# Side-chain changes in an antibody Fv against a RelE/ParE family toxin

A tryptophan on a β-strand marks one side of the site studied here, which extends across neighbouring helices. The target was a type II toxin-antitoxin system RelE/ParE family toxin from Prosthecobacter sp., and the binder was an antibody Fv. All structures and outcomes were computational predictions, untested by experiment.

Target sequence: MTPITWDDEAKCELNCSALYLAKRGGRELGERFLKEVETAVAGAGNDPARHRKFRRDARKVRVERFPYHVVYWHDEADGSIHIVAIAHTSREPDYWRERVPN

Starting design: VH: EVQLLESGGGVVQPGGSLRLSCAASGFTSSNYAMNWVRQAPGRGLEWVSAISGIRGRTYYADSVKGRFTISRDNSKNTLYLQMNSLRAEDTAVYYCAKARGSILQNAYFDPLEYWGQGTLVTVSS VL: DIVMTQSPLSLPVTPGEPASISCRSSQSFLQNGRDPYLDWYLQKPGQSPQLLIYLVLFLLSGVPDRFSGSGSGTDFTLKISRVEAEDVGVYYCMQSVQYPRTFGQGTRLEIK

Numbering is sequential along each chain. H: and L: mark the binder's heavy and light chains, and target residues have no prefix. Each step was made on the best design so far, called the reference.

## 1. L:Y54M/L:L59S

Carrying L:Y54M/L:L59S, the binder was predicted to attach less firmly. Framework residue L:Y54 had grazed L34, and L:L59 in CDR-L2 had rested against R27. The variant could not be placed reliably, so neither change could be singled out.

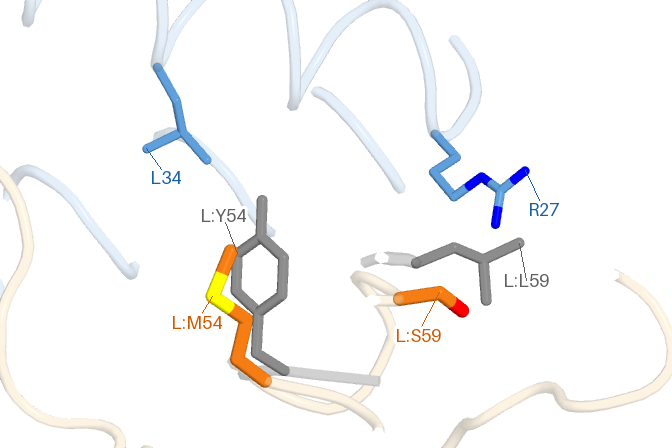
L:Y54M/L:L59S near R27 and L34, with old side chains gray, new ones orange and target residues blue. Throughout, dashed lines are the polar contacts of just the one model drawn; some don't hold up in repeat predictions, and the text doesn't count them.

## 2. L:F58T

Judged against the reference, L:F58T greatly diminished predicted binding. The phenylalanine, in CDR-L2, had lain against A18, L19, A22, R27, G30 and E31. No dependable pose emerged with threonine, which was probably too small and polar to cover this helical surface.

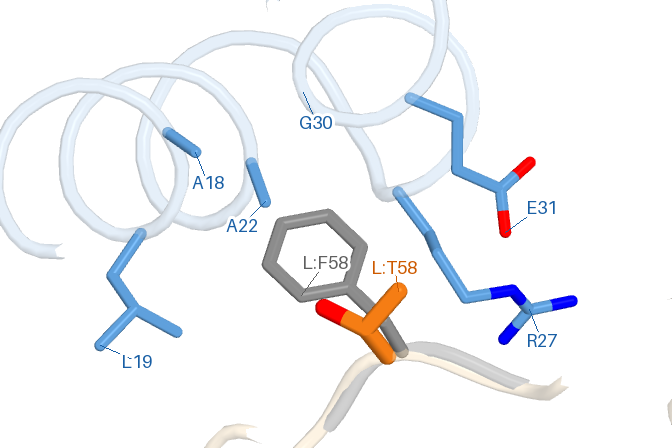
L:F58T laid onto the earlier pose, with A18, L19, A22, R27, G30 and E31.

## 3. L:D35F/L:F58R

The outcome of L:D35F/L:F58R was a large predicted loss of binding, with the pose uncertain. L:D35 in CDR-L1 had only brushed C16. Arginine replaced the broadly engaged ring of L:F58 with a flexible, charged chain, a plausible cause that this pair did not isolate.

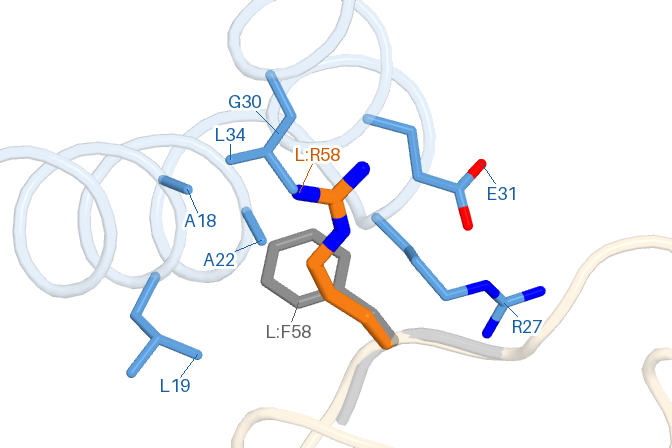
L:F58R laid onto the earlier pose, among A18, L19, A22, R27, G30, E31 and L34.

## 4. H:L104T

With H:L104T, the binder was expected to attach more firmly, and this design became the reference. The CDR-H3 leucine had contacted W6 and L14, whereas threonine only skimmed W6 and K11. H:D110 gained a salt bridge to K11, while H:I103 lost its backbone hydrogen bond to W6. The smaller side chain may have let the loop settle into a better charge pairing.

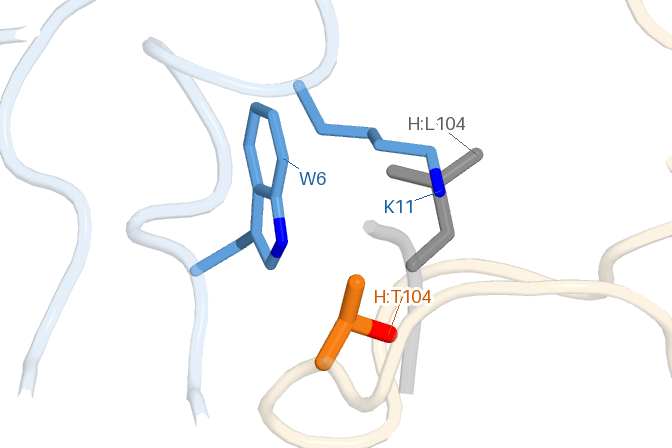
H:L104T beside W6 and K11, with the old binder laid onto the new pose.

## 5. H:Y108N/L:D35L

Relative to the reference, H:Y108N/L:D35L greatly improved predicted binding, and both changes were carried forward. The pose shifted. H:Y108 in CDR-H3 had touched D8, but asparagine made no lasting contact. L:D35 had been disengaged, whereas leucine settled against C12, N15 and C16. A nonpolar side chain plausibly suited the cysteines better than a carboxylate, although the two contributions were not separated.

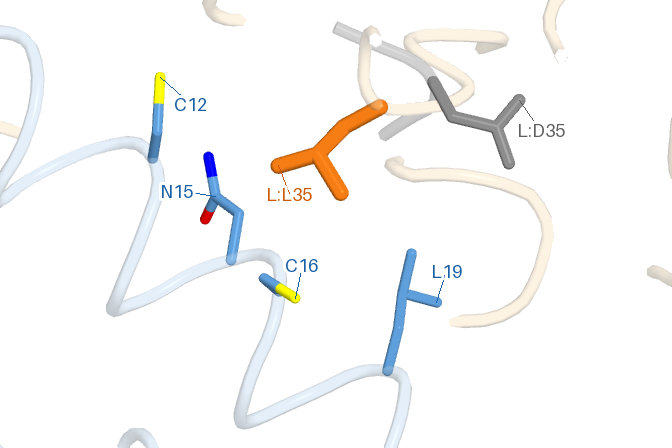
L:D35L with C12, N15, C16 and L19.

## 6. H:D110Y/L:L35W

The result of H:D110Y/L:L35W was a steep fall in predicted binding, without a reliable pose. Tyrosine removed the charge that had paired with K11, and tryptophan may have been too bulky for the leucine's place against C12, N15 and C16. Either could have been responsible.

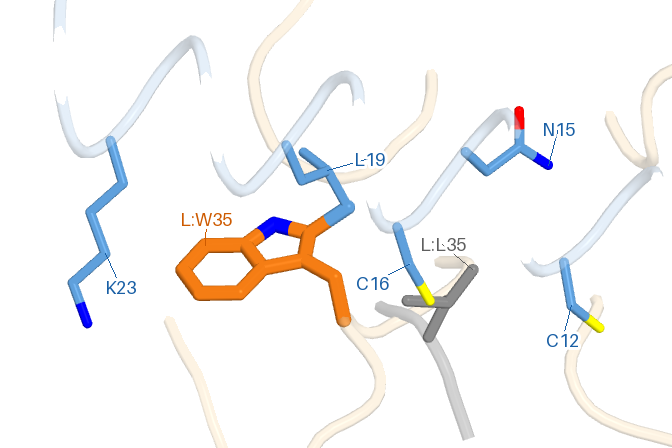
L:L35W with C12, N15, C16, L19 and K23.

## 7. H:S102D/L:L59R

Bearing H:S102D/L:L59R, the binder was predicted to hold less firmly. In CDR-H3, aspartate kept the serine's contact with W6 and formed a salt bridge to K11, but H:D110 lost its own, so one pairing merely replaced another. L:L59 had lain against R27 and hydrogen-bonded through its backbone to E31; arginine instead brought a like charge near R27, probably a repulsive one. Contacts of L:L35 with C12 and L:L57 with A22 also disappeared.

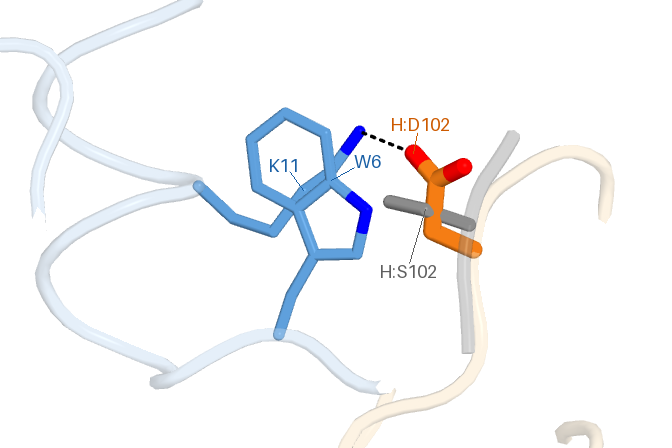
H:S102D with W6 and K11.

## 8. L:Y37G/L:L59N

Compared with the reference, L:Y37G/L:L59N sharply reduced modelled binding. Glycine removed the hydrogen bond from L:Y37 in CDR-L1 to N15, and asparagine traded the leucine's contacts for a hydrogen bond to R27. In the shifted pose, H:F109 reached N15 and L:L57 reached R27, but H:I103 lost the backbone bond to W6 that the reference had regained. The new contacts evidently did not compensate.

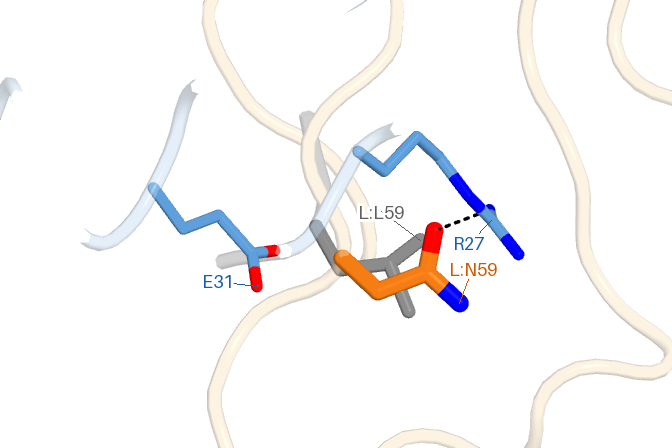
L:L59N with R27 and E31.

## 9. L:Y37F

The outcome of L:Y37F was a large loss of predicted binding, and the binder's position became uncertain. Phenylalanine kept the ring and lacked only the hydroxyl, suggesting that the hydrogen bond to N15 was central to the tyrosine's role.

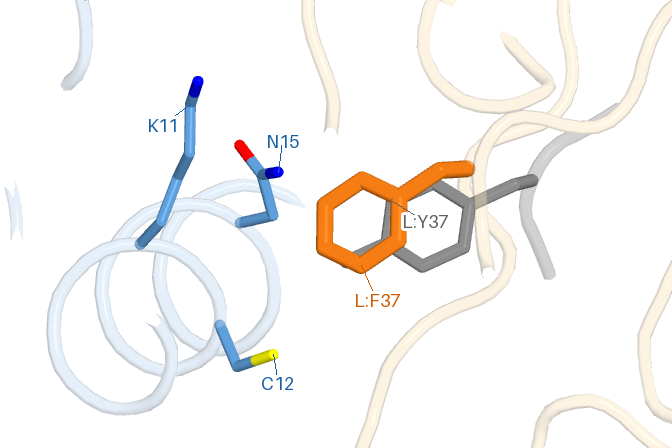
L:Y37F with K11, C12 and N15.

## 10. L:F58Y/L:L59M

Carrying L:F58Y/L:L59M, the binder was expected to attach far less firmly. L:F58 had spanned A18, L19, A22, G30, E31 and L34. In the shifted pose, tyrosine touched only L19 and hydrogen-bonded to its backbone, while methionine kept neither of the leucine's contacts with R27 and E31. The added hydroxyl may have fitted the ring's original seat poorly, but it was not tested alone.

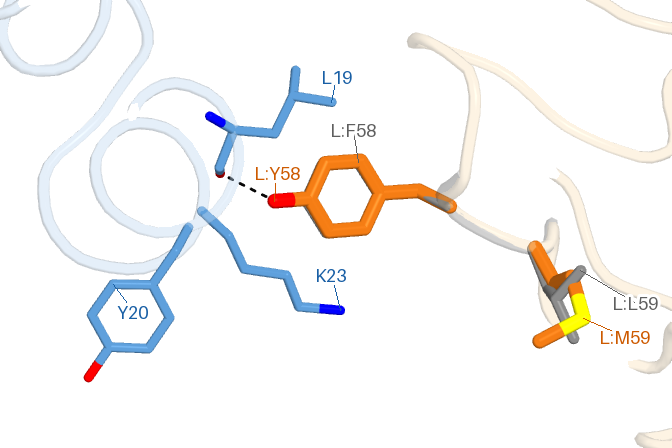
L:F58Y/L:L59M near L19, Y20 and K23, with the old binder laid onto the new pose.

## 11. H:I103G/H:Q105V

Judged against the reference, H:I103G/H:Q105V improved predicted binding, and both CDR-H3 changes were kept. Glycine gave up the isoleucine's contact with T5 but preserved the backbone-to-backbone hydrogen bond with W6. Glutamine had only grazed T5, W6, D8 and H82, whereas valine added a second such bond with W6 and a backbone bond to D8. H:S102 gained a backbone bond to K11 and H:D110 nestled against that lysine, while L:L57 left A22. Together, the changes appeared to help the loop pair with the target's strand.

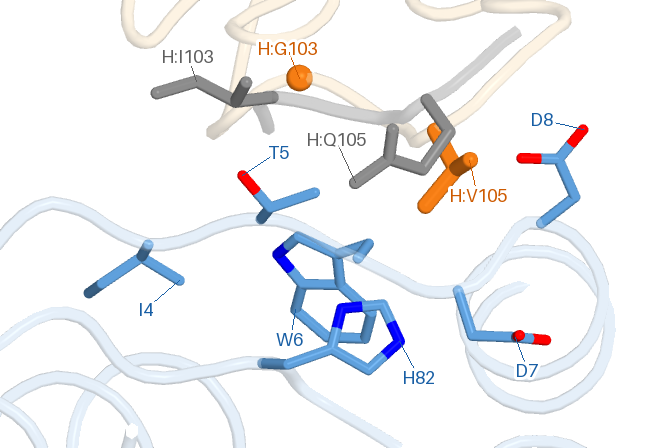
H:I103G/H:Q105V along I4, T5, W6, D7, D8 and H82.

## 12. L:Y37K

L:Y37K resulted in a large predicted loss of binding, with no trustworthy pose. Lysine can donate hydrogen bonds, but its flexible, charged chain apparently could not replace a hydroxyl held toward N15 by a rigid ring.

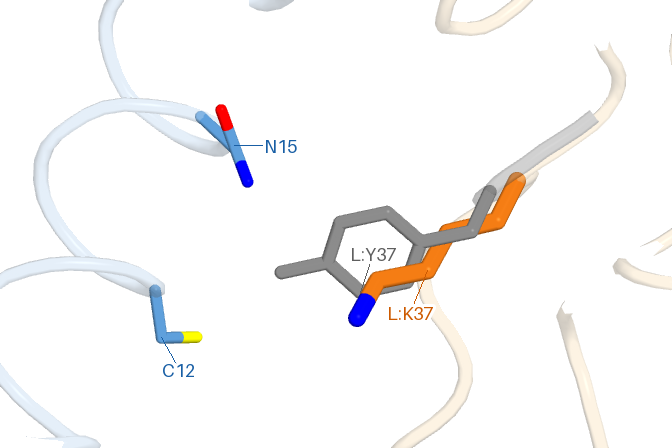
L:Y37K with C12 and N15.

## 13. H:N31G/L:F58H

With H:N31G/L:F58H, the binder was predicted to attach much less firmly and could not be placed with confidence. Glycine removed the CDR-H1 side chain that had touched P3. Histidine offered a smaller, more polar ring to the surface around A18, L19 and A22, a likely but unisolated cause.

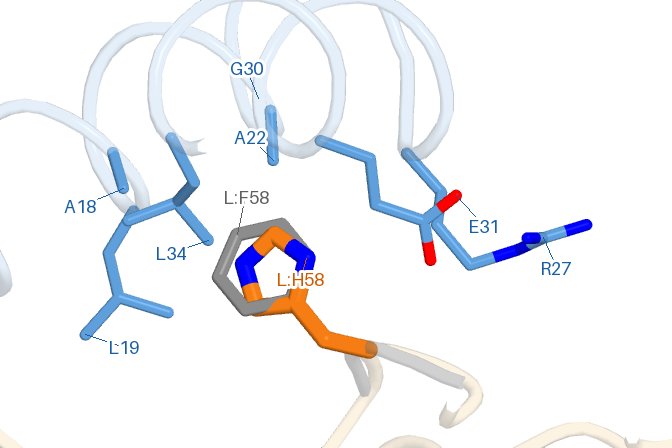
L:F58H laid onto the earlier pose, among A18, L19, A22, R27, G30, E31 and L34.

## 14. H:V105P/L:Y37K

Against the reference, H:V105P/L:Y37K greatly diminished computed binding and left the pose unresolved. H:V105 had made backbone bonds with W6 and D8, and proline lacks a backbone NH to donate. However, L:Y37K, which removed the tyrosine bonded to N15, had caused a large loss alone, so the proline's effect remained unknown.

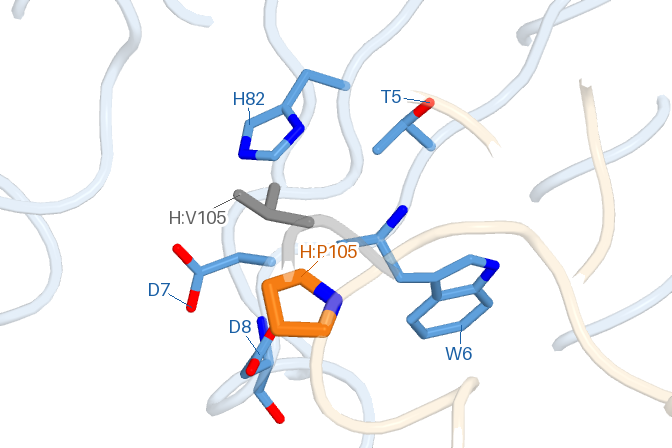
H:V105P laid onto the earlier pose, with T5, W6, D7, D8 and H82.

## 15. L:F58R

The outcome of L:F58R was a large drop in predicted binding, again without a dependable pose. Tested alone, arginine could not replace the ring's contacts with A18, L19, A22, G30, E31 and L34, probably because this patch needed a flat, nonpolar partner.

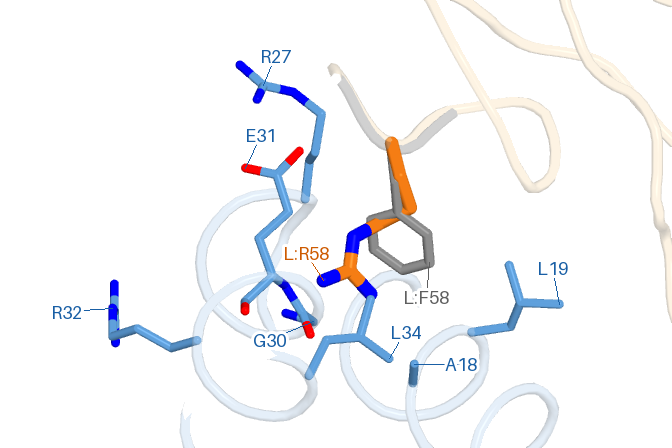
L:F58R laid onto the earlier pose, among A18, L19, R27, G30, E31, R32 and L34.

## Final design and preferences of the site

The best design came from step 11 and carried H:I103G/H:L104T/H:Q105V/H:Y108N/L:D35L. It was predicted to bind far better than the starting design, with a confidently modelled interface.

Final design: VH: EVQLLESGGGVVQPGGSLRLSCAASGFTSSNYAMNWVRQAPGRGLEWVSAISGIRGRTYYADSVKGRFTISRDNSKNTLYLQMNSLRAEDTAVYYCAKARGSGTVNANFDPLEYWGQGTLVTVSS VL: DIVMTQSPLSLPVTPGEPASISCRSSQSFLQNGRLPYLDWYLQKPGQSPQLLIYLVLFLLSGVPDRFSGSGSGTDFTLKISRVEAEDVGVYYCMQSVQYPRTFGQGTRLEIK

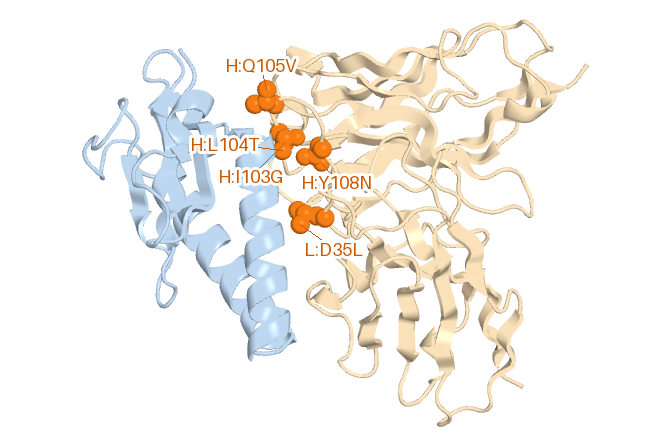
The final complex, with the target pale blue, the binder pale orange and side chains that differ from the start as orange spheres.

Along the strand and the start of the adjoining helix, the predictions favored backbone hydrogen bonding over bulky side chains. H:G103 and H:V105 paired with W6, flanking the compact H:T104, and the backbone from H:V105 to H:A107 bonded to D8. The acidic H:D110 paired with K11.

On the helices, the predictions favored phenylalanine at L:58 for the patch around A18, L19, A22 and L34, and tyrosine at L:37 to hydrogen-bond with N15. Leucine suited L:35, against C12 and C16, and L:59, beside R27, although both were varied only alongside other changes.

The predictions most clearly disfavored small polar or charged residues at L:58 and loss of the hydroxyl at L:37. Paired changes also cautioned against other rings at L:58, large aromatics at L:35, a positive charge beside R27, and either removing the acid at H:110 or adding a competing one at H:102.